Ranking mutations in a minibinder against aspartate 1-decarboxylase

Target, aspartate 1-decarboxylase: MLRTMMHAKLHRGRVTETRLDYVGSITIDRQLLEEAGILENERVQVLNLMTGERMETYTIAGEPGSGVIGINGAAARRFQVGDQVIIIAYGLFDEEEARRLRPRVLILDDENRVVRRVETGAPAVAPMGTDETGRPAPARPVDRAGSIAET

Starting minibinder, 92 residues: GLTEAEKRKYKRQARFKVAKILRANYKARIKDNGGGKQGYIEDIKFDGNIVTVYAQVAEAKSKDIDAPYDPAKDMTYKFEIVNGKLKLLSIN

Backbone model:
């Protein structure tokens, strides 16, 4: 059986630009795509945190390290520069793949730098818990360079 | 001159400075009248310590995906590099 599984998420990215007179797509900094494991042309869901609106589109790679997140085409009418978004990639996985899947969740700052990586389906903004009482281990930290750090 | 790494750094700063300007100048939210202030950066050029952002800016007046495109105008944002940061010089 194939299961639809979240395999990557960019959490609380900021829209840096919108372009109405372009093909429907989302432009994302190539470095962010690579760190999340999202391919060019991959289908993604985009949630606008300011309005609760959702859309689906495909990715275009932006300049590496630019921090760009651009909403292109008619969907840009539903976004404003500076809006916060969640970008989610879903995939189809067989039972074995689904069981060993480790989703990549990247927490972004206000300039779309990766400031934390989360190894869970829980909300990416959950604080790093230090309490072992009654809670699972918290999300793993991310180093300042936006790389996944293994401590 | 600026190295390629320094140019990438200042391009990034310029992008977010322009995004903040666009966000700050817009008082109505998309919930009230659609997309509101729109902006697309076409290019970022360097002339010594001057960084110039070329953009197209429009105000979207409808959430209807079938509505005609809103008129855009060319905007130019000029910055000076001062102590590793961008200082806005002009908006044209």
């Amino acid at each position: 059986m194939l299961r639809t599984m979240m395999h990557a998420k960019l959490h609380r990215g900021r829209v840096t630009e919108t372009r109405l007179d372009y093909v429907g797509s989302i432009t994302i900094d190539r470095q962010l795509l690579e760190e999340a494991g999202i391919l060019e042309n991959e289908r993604v869901q985009v949630l606008n945190l300011m309005t609760g609106e959702r859309m689906e589109t495909y990715t275009i790679a932006g300049e590496p390290g630019s921090g760009v997140i651009g909403i292109n085409g008619a969907a840009a009418r539903r976004f404003q520069v500076g809006d916060q978004v969640i970008i989610i990639a879903y995939g189809l996985f067989d039972e074995e793949e689904a069981r060993r899947l480790r989703p990549r969740v990247l927490i972004l700052d206000d300039e779309n730098r990766v400031v934390r990586r989360v190894e869970t389906g829980a909300p990416a903004v959950a604080p790093m818990g230090t309490d072992e009482t009654g809670r699972p281990a918290p999300a793993r930290p991310v180093d300042r360079a936006g790389s996944i750090a293994e401590t | 001159g600026l190295t390629e790494a320094e140019k990438r750094k200042y391009k990034r700063q310029a992008r977010f400075k322009v995004a903040k300007i666009l966000r700050a100048n817009y008082k109505a939210r998309i919930k009230d009248n659609g997309g509101g202030k729109q902006g697309y950066i076409e290019d970022i050029k360097f002339d010594g310590n001057i960084v110039t952002v070329y953009a197209q800016v429009a105000e979207a007046k409808s959430k209807d995906i079938d509505a005609p495109y809103d008129p855009a105008k060319d905007m130019t944002y000029k910055f000076e590099i001062v102590n590793g940061k961008l200082k806005l010089l002009s908006i044209n």

The site consisted largely of target loops and strands. The binder's first helix lay across target T16 and E17 and the stretches around G65, V81 and E111. Its first strand formed backbone hydrogen bonds with target T18, and a later loop reached target L20 and R77. All structures and outcomes here are model predictions, and none was checked by experiment. Each trial mutated the running best, initially the starting design.

Trial 1, R12L, was predicted to be deleterious. On the binder's first helix, R12 had hydrogen bonded to the backbone of target G65 and E111 and rested against S66 and R113. Leucine only grazed these loops. Its shorter side chain cannot donate hydrogen bonds, which probably outweighed any relief from repulsion by target R113.

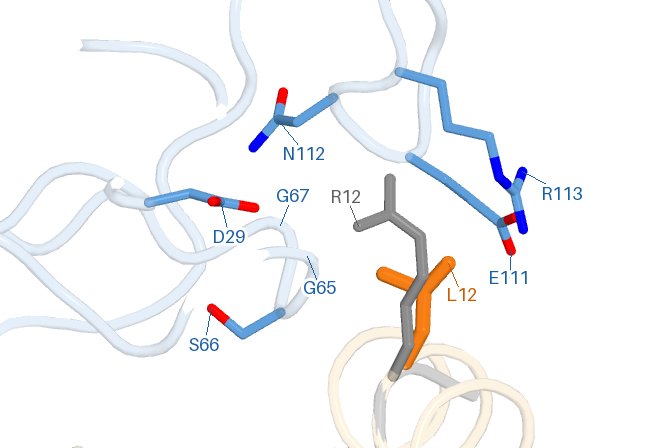
R12L near target G65, S66, E111 and R113, with the old side chain gray, the new one orange and target residues blue. Dashes in these pictures mark polar contacts in a single prediction; the discussion ignores those that don't recur across predictions.

Trial 2 introduced N33G, which outperformed the starting design in silico and became the running best. Neither residue at this loop position made lasting contact with the target. Elsewhere, binder R23 left the like-charged target R14 and gained a salt bridge to target D83 and a hydrogen bond to the V81 backbone. Glycine's flexibility may have allowed this indirectly.

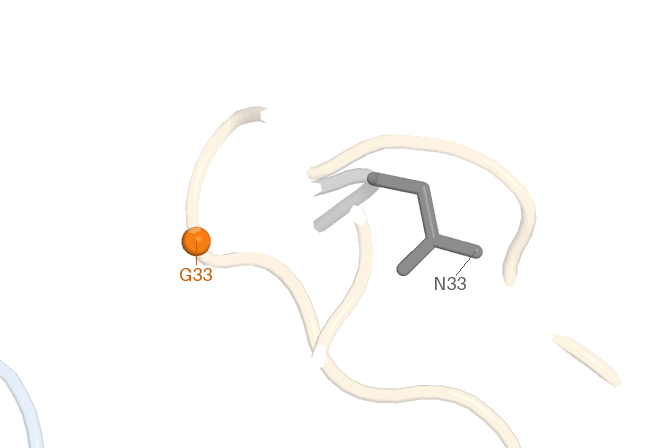
N33G, with the old binder superimposed on the new pose and no target residue close enough to draw.

Trial 3 combined G35M, I41K and Y69E and was predicted to be strongly deleterious. Binder G35 and I41 had made only glancing contacts, while Y69 had leaned on target L20 and R77. The variant could not be placed reliably on the target, so its contacts offered no explanation.

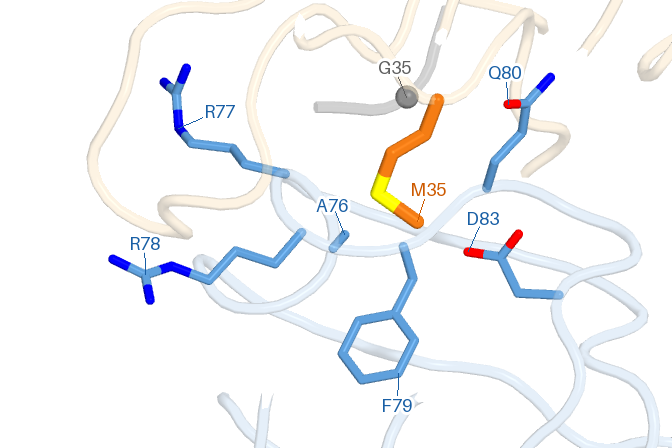
G35M, overlaid on the earlier design's pose, near target R77, F79 and Q80.

In trial 4, K37I with Y69N was predicted to be beneficial, and both were carried forward. On the first strand, K37 had lacked a steady partner, whereas the I37 backbone hydrogen bonded to target Q80. Isoleucine favors strand geometry and may have steadied that backbone. N69 kept little contact with target L20. Binder R12 gained bonds to target D29 and N112, while binder R29 and K63 lost salt bridges. Neither mutation was tested alone.

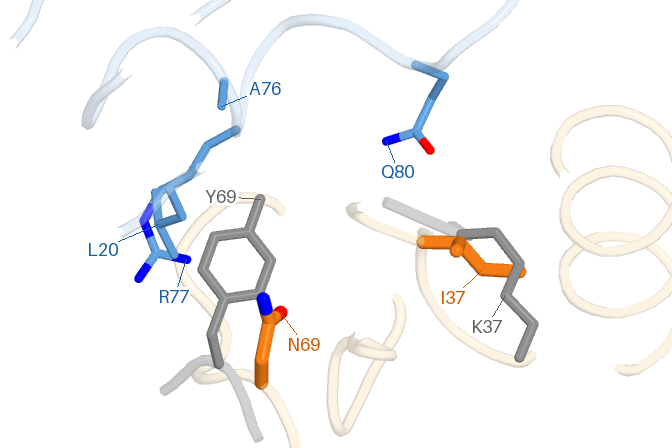
Y69N and K37I with target L20, A76, R77 and Q80.

Trial 5, comprising K11R, Y26F and Y40Q, underperformed the running best in silico. On the helix, R11 preserved the salt bridge to target E63, and F26 still lay against target Q80. On the strand, Y40 had covered target E17 and R19; glutamine kept only R19, adding a backbone bond to T18. The lost aromatic surface may have mattered, though binder R12 also shed contacts.

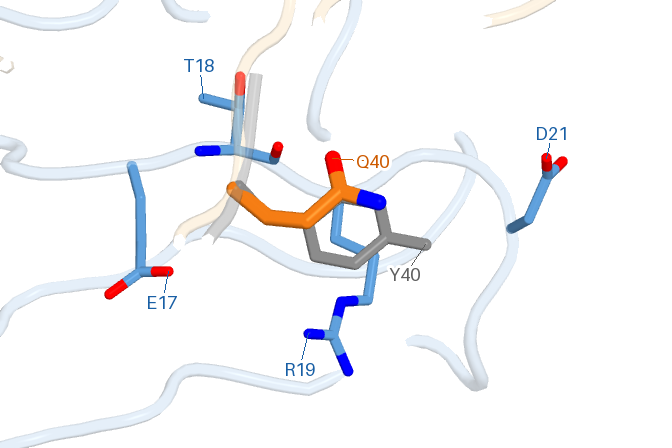
Y40Q beside target E17, T18 and R19.

Trial 6 tested R8V, which was predicted to be neutral and was not kept. Valine touched target G65 from a helix position where arginine had no stable contact. An added contact need not improve a design.

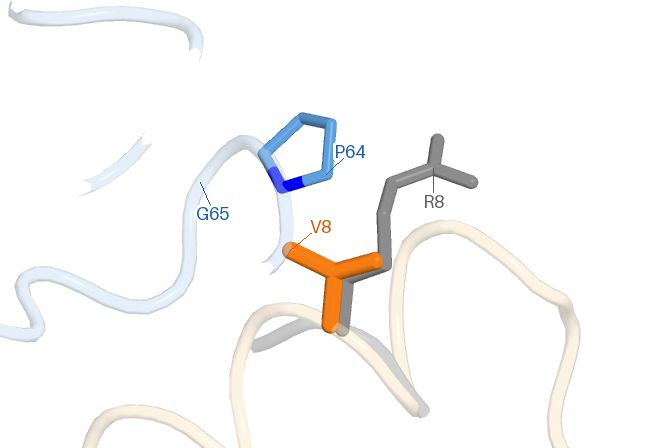
R8V near target P64 and G65.

In trial 7, R12A, I37M and G39I underperformed by a wide margin in silico. M37 and I39 retained the strand's backbone bonds to target Q80 and T18. A12 still touched target S66 but gave up arginine's salt bridge to D29 and hydrogen bonds to G65, E111 and N112. That loss was a plausible cause, given trial 1, although the other mutations may have contributed.

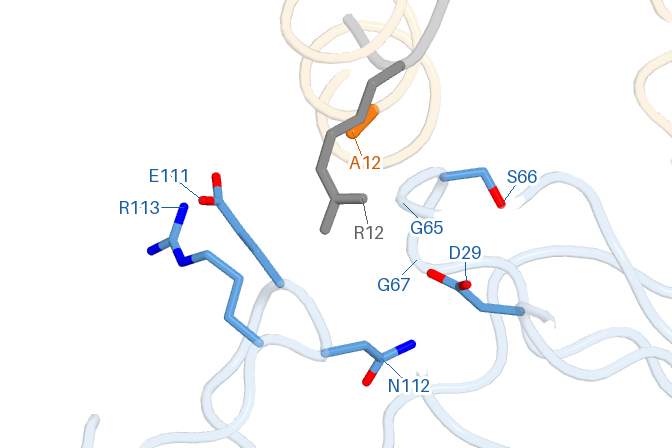
R12A among target D29, G65, S66, E111 and N112.

Trial 8 paired R12D with R15L, and the predicted effect was strongly deleterious. No dependable pose emerged. Binder R15 had formed a salt bridge with target E17, which leucine cannot do, and aspartate at position 12 would bring negative charge toward target D29 and E111. Both changes probably suited this acidic patch poorly.

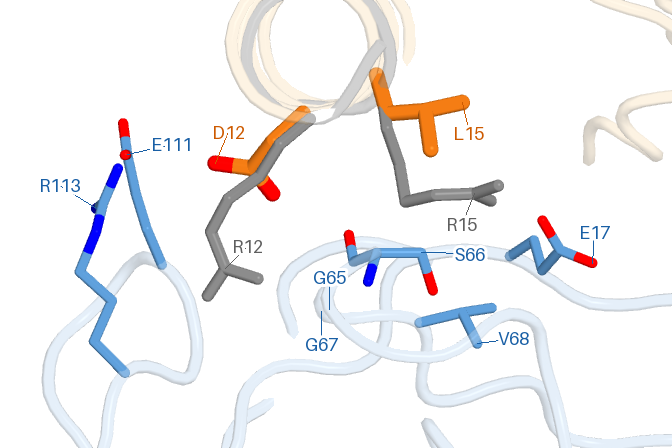
R12D and R15L, overlaid on the earlier design's pose, near target E17, S66, V68 and E111.

Trial 9, R23F, greatly underperformed in silico. Phenylalanine lay against target V81 and G82 but could reproduce neither the salt bridge to D83 nor the hydrogen bond to the V81 backbone. This single mutation suggested that the helix needed polar bonding here, and that bulk was no substitute.

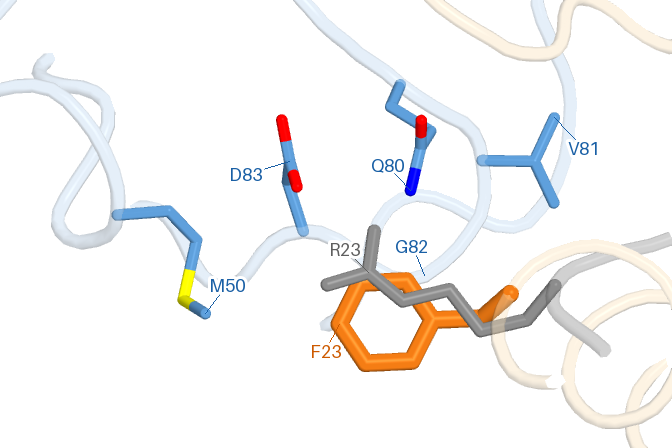
R23F facing target V81, G82 and D83.

Trial 10 joined A19S and Y40R and was predicted to be deleterious. Helix position 19 only brushed target T16 and V81, before and after. R40 lost tyrosine's contact with target E17 and set a positive charge against target R19, a likely source of repulsion.

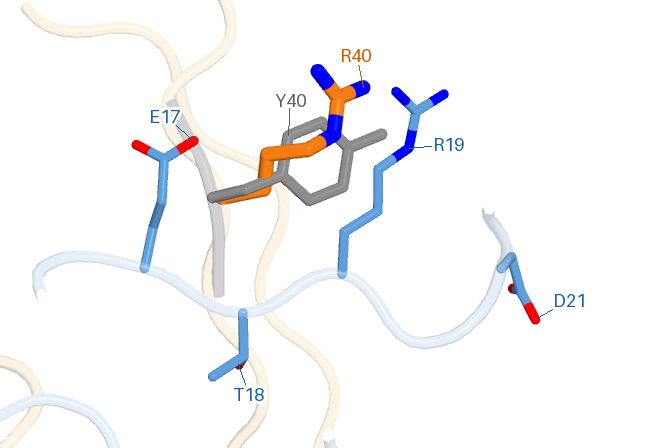
Y40R beside target E17 and R19.

In trial 11, K11R, Y26L and Y40R underperformed heavily in silico. R40 again met the like charge of target R19. L26 maintained contact with target Q80, but R11 scarcely reached target E63, so that salt bridge was lost. Several costs may have added up.

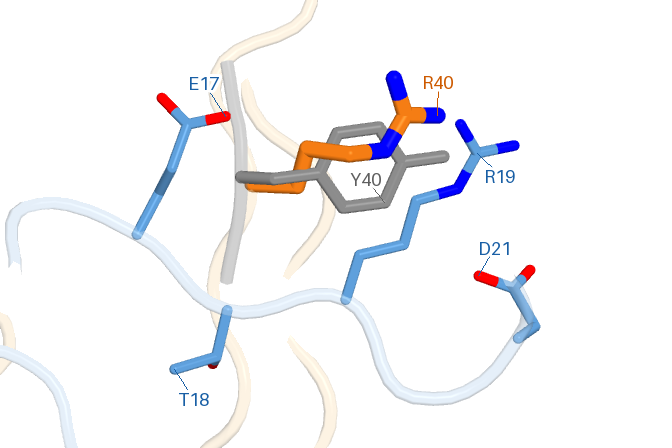
Y40R with target E17, T18, R19 and D21.

Trial 12, R23Y, was predicted to be strongly deleterious. Tyrosine rested on target G82 without bonding to V81 or D83. Its hydroxyl apparently could not stand in for arginine's charged group, echoing the result with phenylalanine.

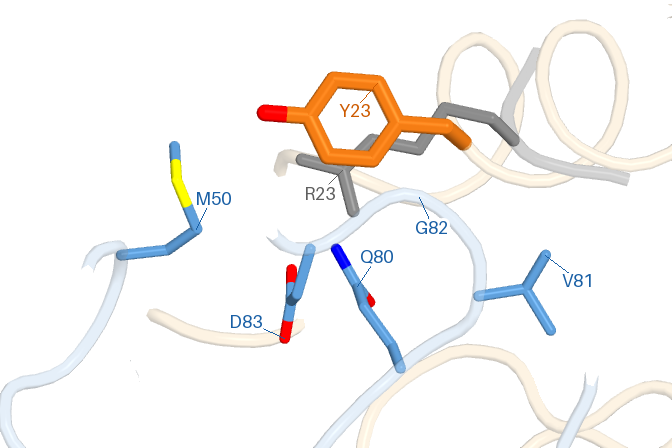
R23Y facing target V81, G82 and D83.

Trial 13 combined Y26F and Y40R, which underperformed in silico. F26 stayed against target Q80, R40 sat beside target R19, and binder R12 lost its salt bridge to target D29. The penalty was smaller than in trial 11, perhaps because a ring suits position 26 better than leucine, but those variants also differed at position 11.

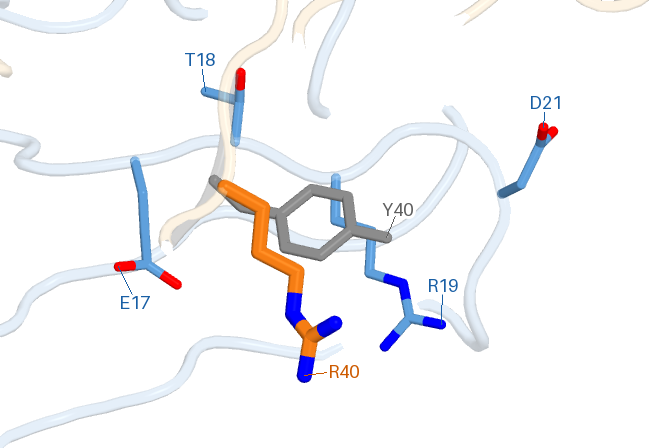
Y40R near target E17, R19 and D21.

For trial 14, K20I with N69D, the prediction was strongly deleterious. Helix position 20 had no steady contact in either form, and D69 gained a salt bridge to target R77. However, binder K11 lost its bridge to target E63, and binder Y26 came away from target Q80. The new charge pair may have come at the expense of the wider fit.

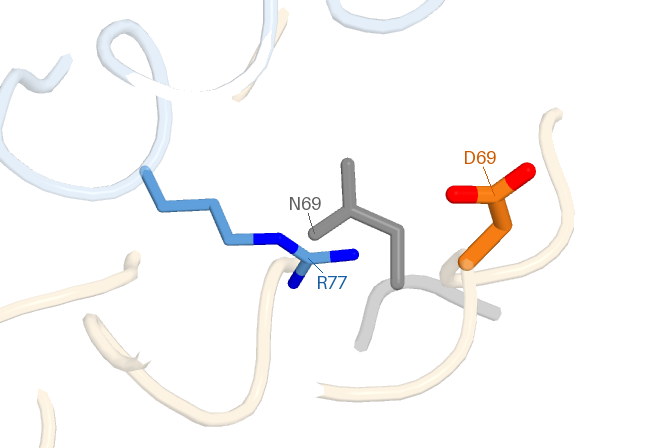
N69D near target R77, with the old binder superimposed on the new pose.

Trial 15 introduced R12A, Y40M and I41M and substantially underperformed in silico. A12 only skimmed target G65 and S66, and M40 touched target R19 but no longer E17. A new hydrogen bond from the M41 backbone to target E17 apparently could not offset these losses.

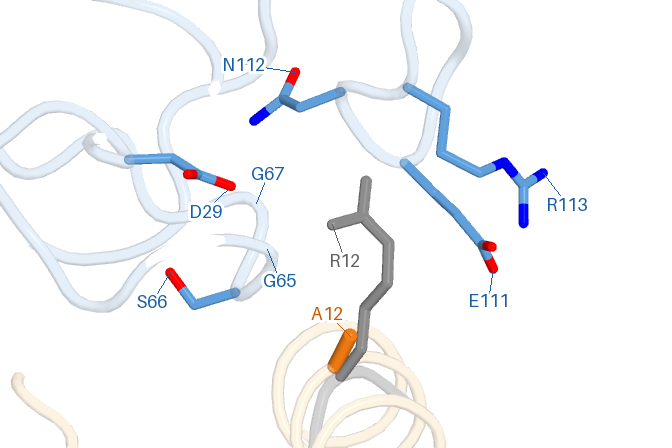
R12A near target G65, S66, E111 and R113.

In trial 16, F16Y, Q38R and Y40E were predicted to be strongly deleterious. On the helix, F16 had nestled among target T16, G67, E111 and N112; tyrosine kept E111 but shifted toward R14 and D110. R38 lost glutamine's hydrogen bonds to target T18 and the A76 backbone and approached the positive target R77. E40 formed a salt bridge with target R19, yet this did not rescue the combination, whose individual costs remained unresolved.

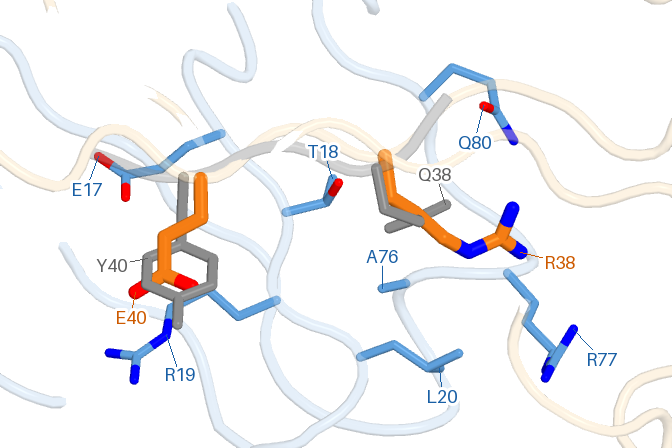
Q38R and Y40E with target T18, R19, A76 and R77.

Trial 17, comprising R8A, K11R and N69Y, outperformed the running best in silico and replaced it. A8 had no steady contact, R11 both lay against target E63 and formed a salt bridge with it, and the restored Y69 covered target L20. Binder K20 gained a salt bridge to target E111 and binder Y40 a hydrogen bond to target R19, while binder R12 released target D29 and N112. Better packing may have helped, but no mutation could be credited alone.

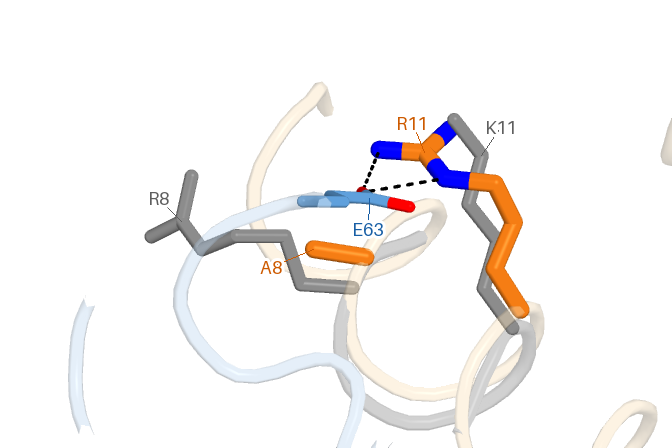
K11R and R8A with target E63.

This variant was the overall best, differing from the start by R8A, K11R, N33G and K37I. It far outperformed the starting design in silico, with a confidently predicted interface.

Final minibinder: GLTEAEKAKYRRQARFKVAKILRANYKARIKDGGGGIQGYIEDIKFDGNIVTVYAQVAEAKSKDIDAPYDPAKDMTYKFEIVNGKLKLLSIN

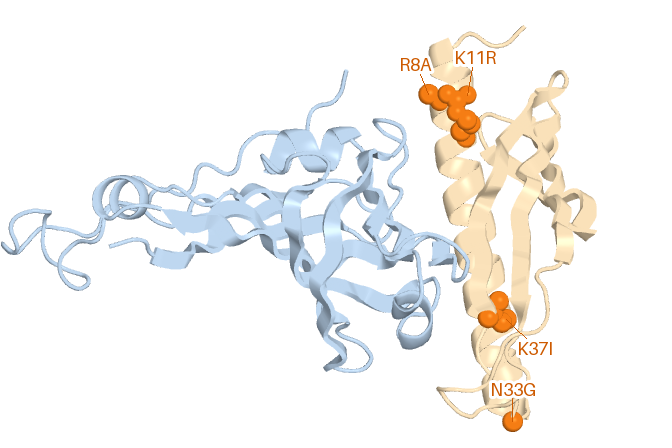
The final complex, with the target pale blue, the binder pale orange and side chains that differ from the start as orange spheres.

Against this target, the predictions favor a binder helix that presents arginines: R12 for the backbone around target G65 and E111, and R23 for target V81 and D83. Single mutations support these two most directly. The best model also pairs binder R11, R15 and K20 with target E63, E17 and E111, respectively, and sets aromatic F16 and Y26 against target T16 and Q80.

Along the binder strand, the predictions favor I37 and G39 bonding through their backbones to target Q80 and T18, a neutral, hydrogen-bonding Q38, and an aromatic Y40 across target E17 and R19, although these were only varied in combinations. In the loops, glycine is preferred to asparagine at position 33, and the best model has Y69 against target L20. The predictions argue against replacing R12 or R23 with short, hydrophobic or aromatic residues, placing positive charge beside target R19 or R77, and accepting a new salt bridge at the cost of established contacts.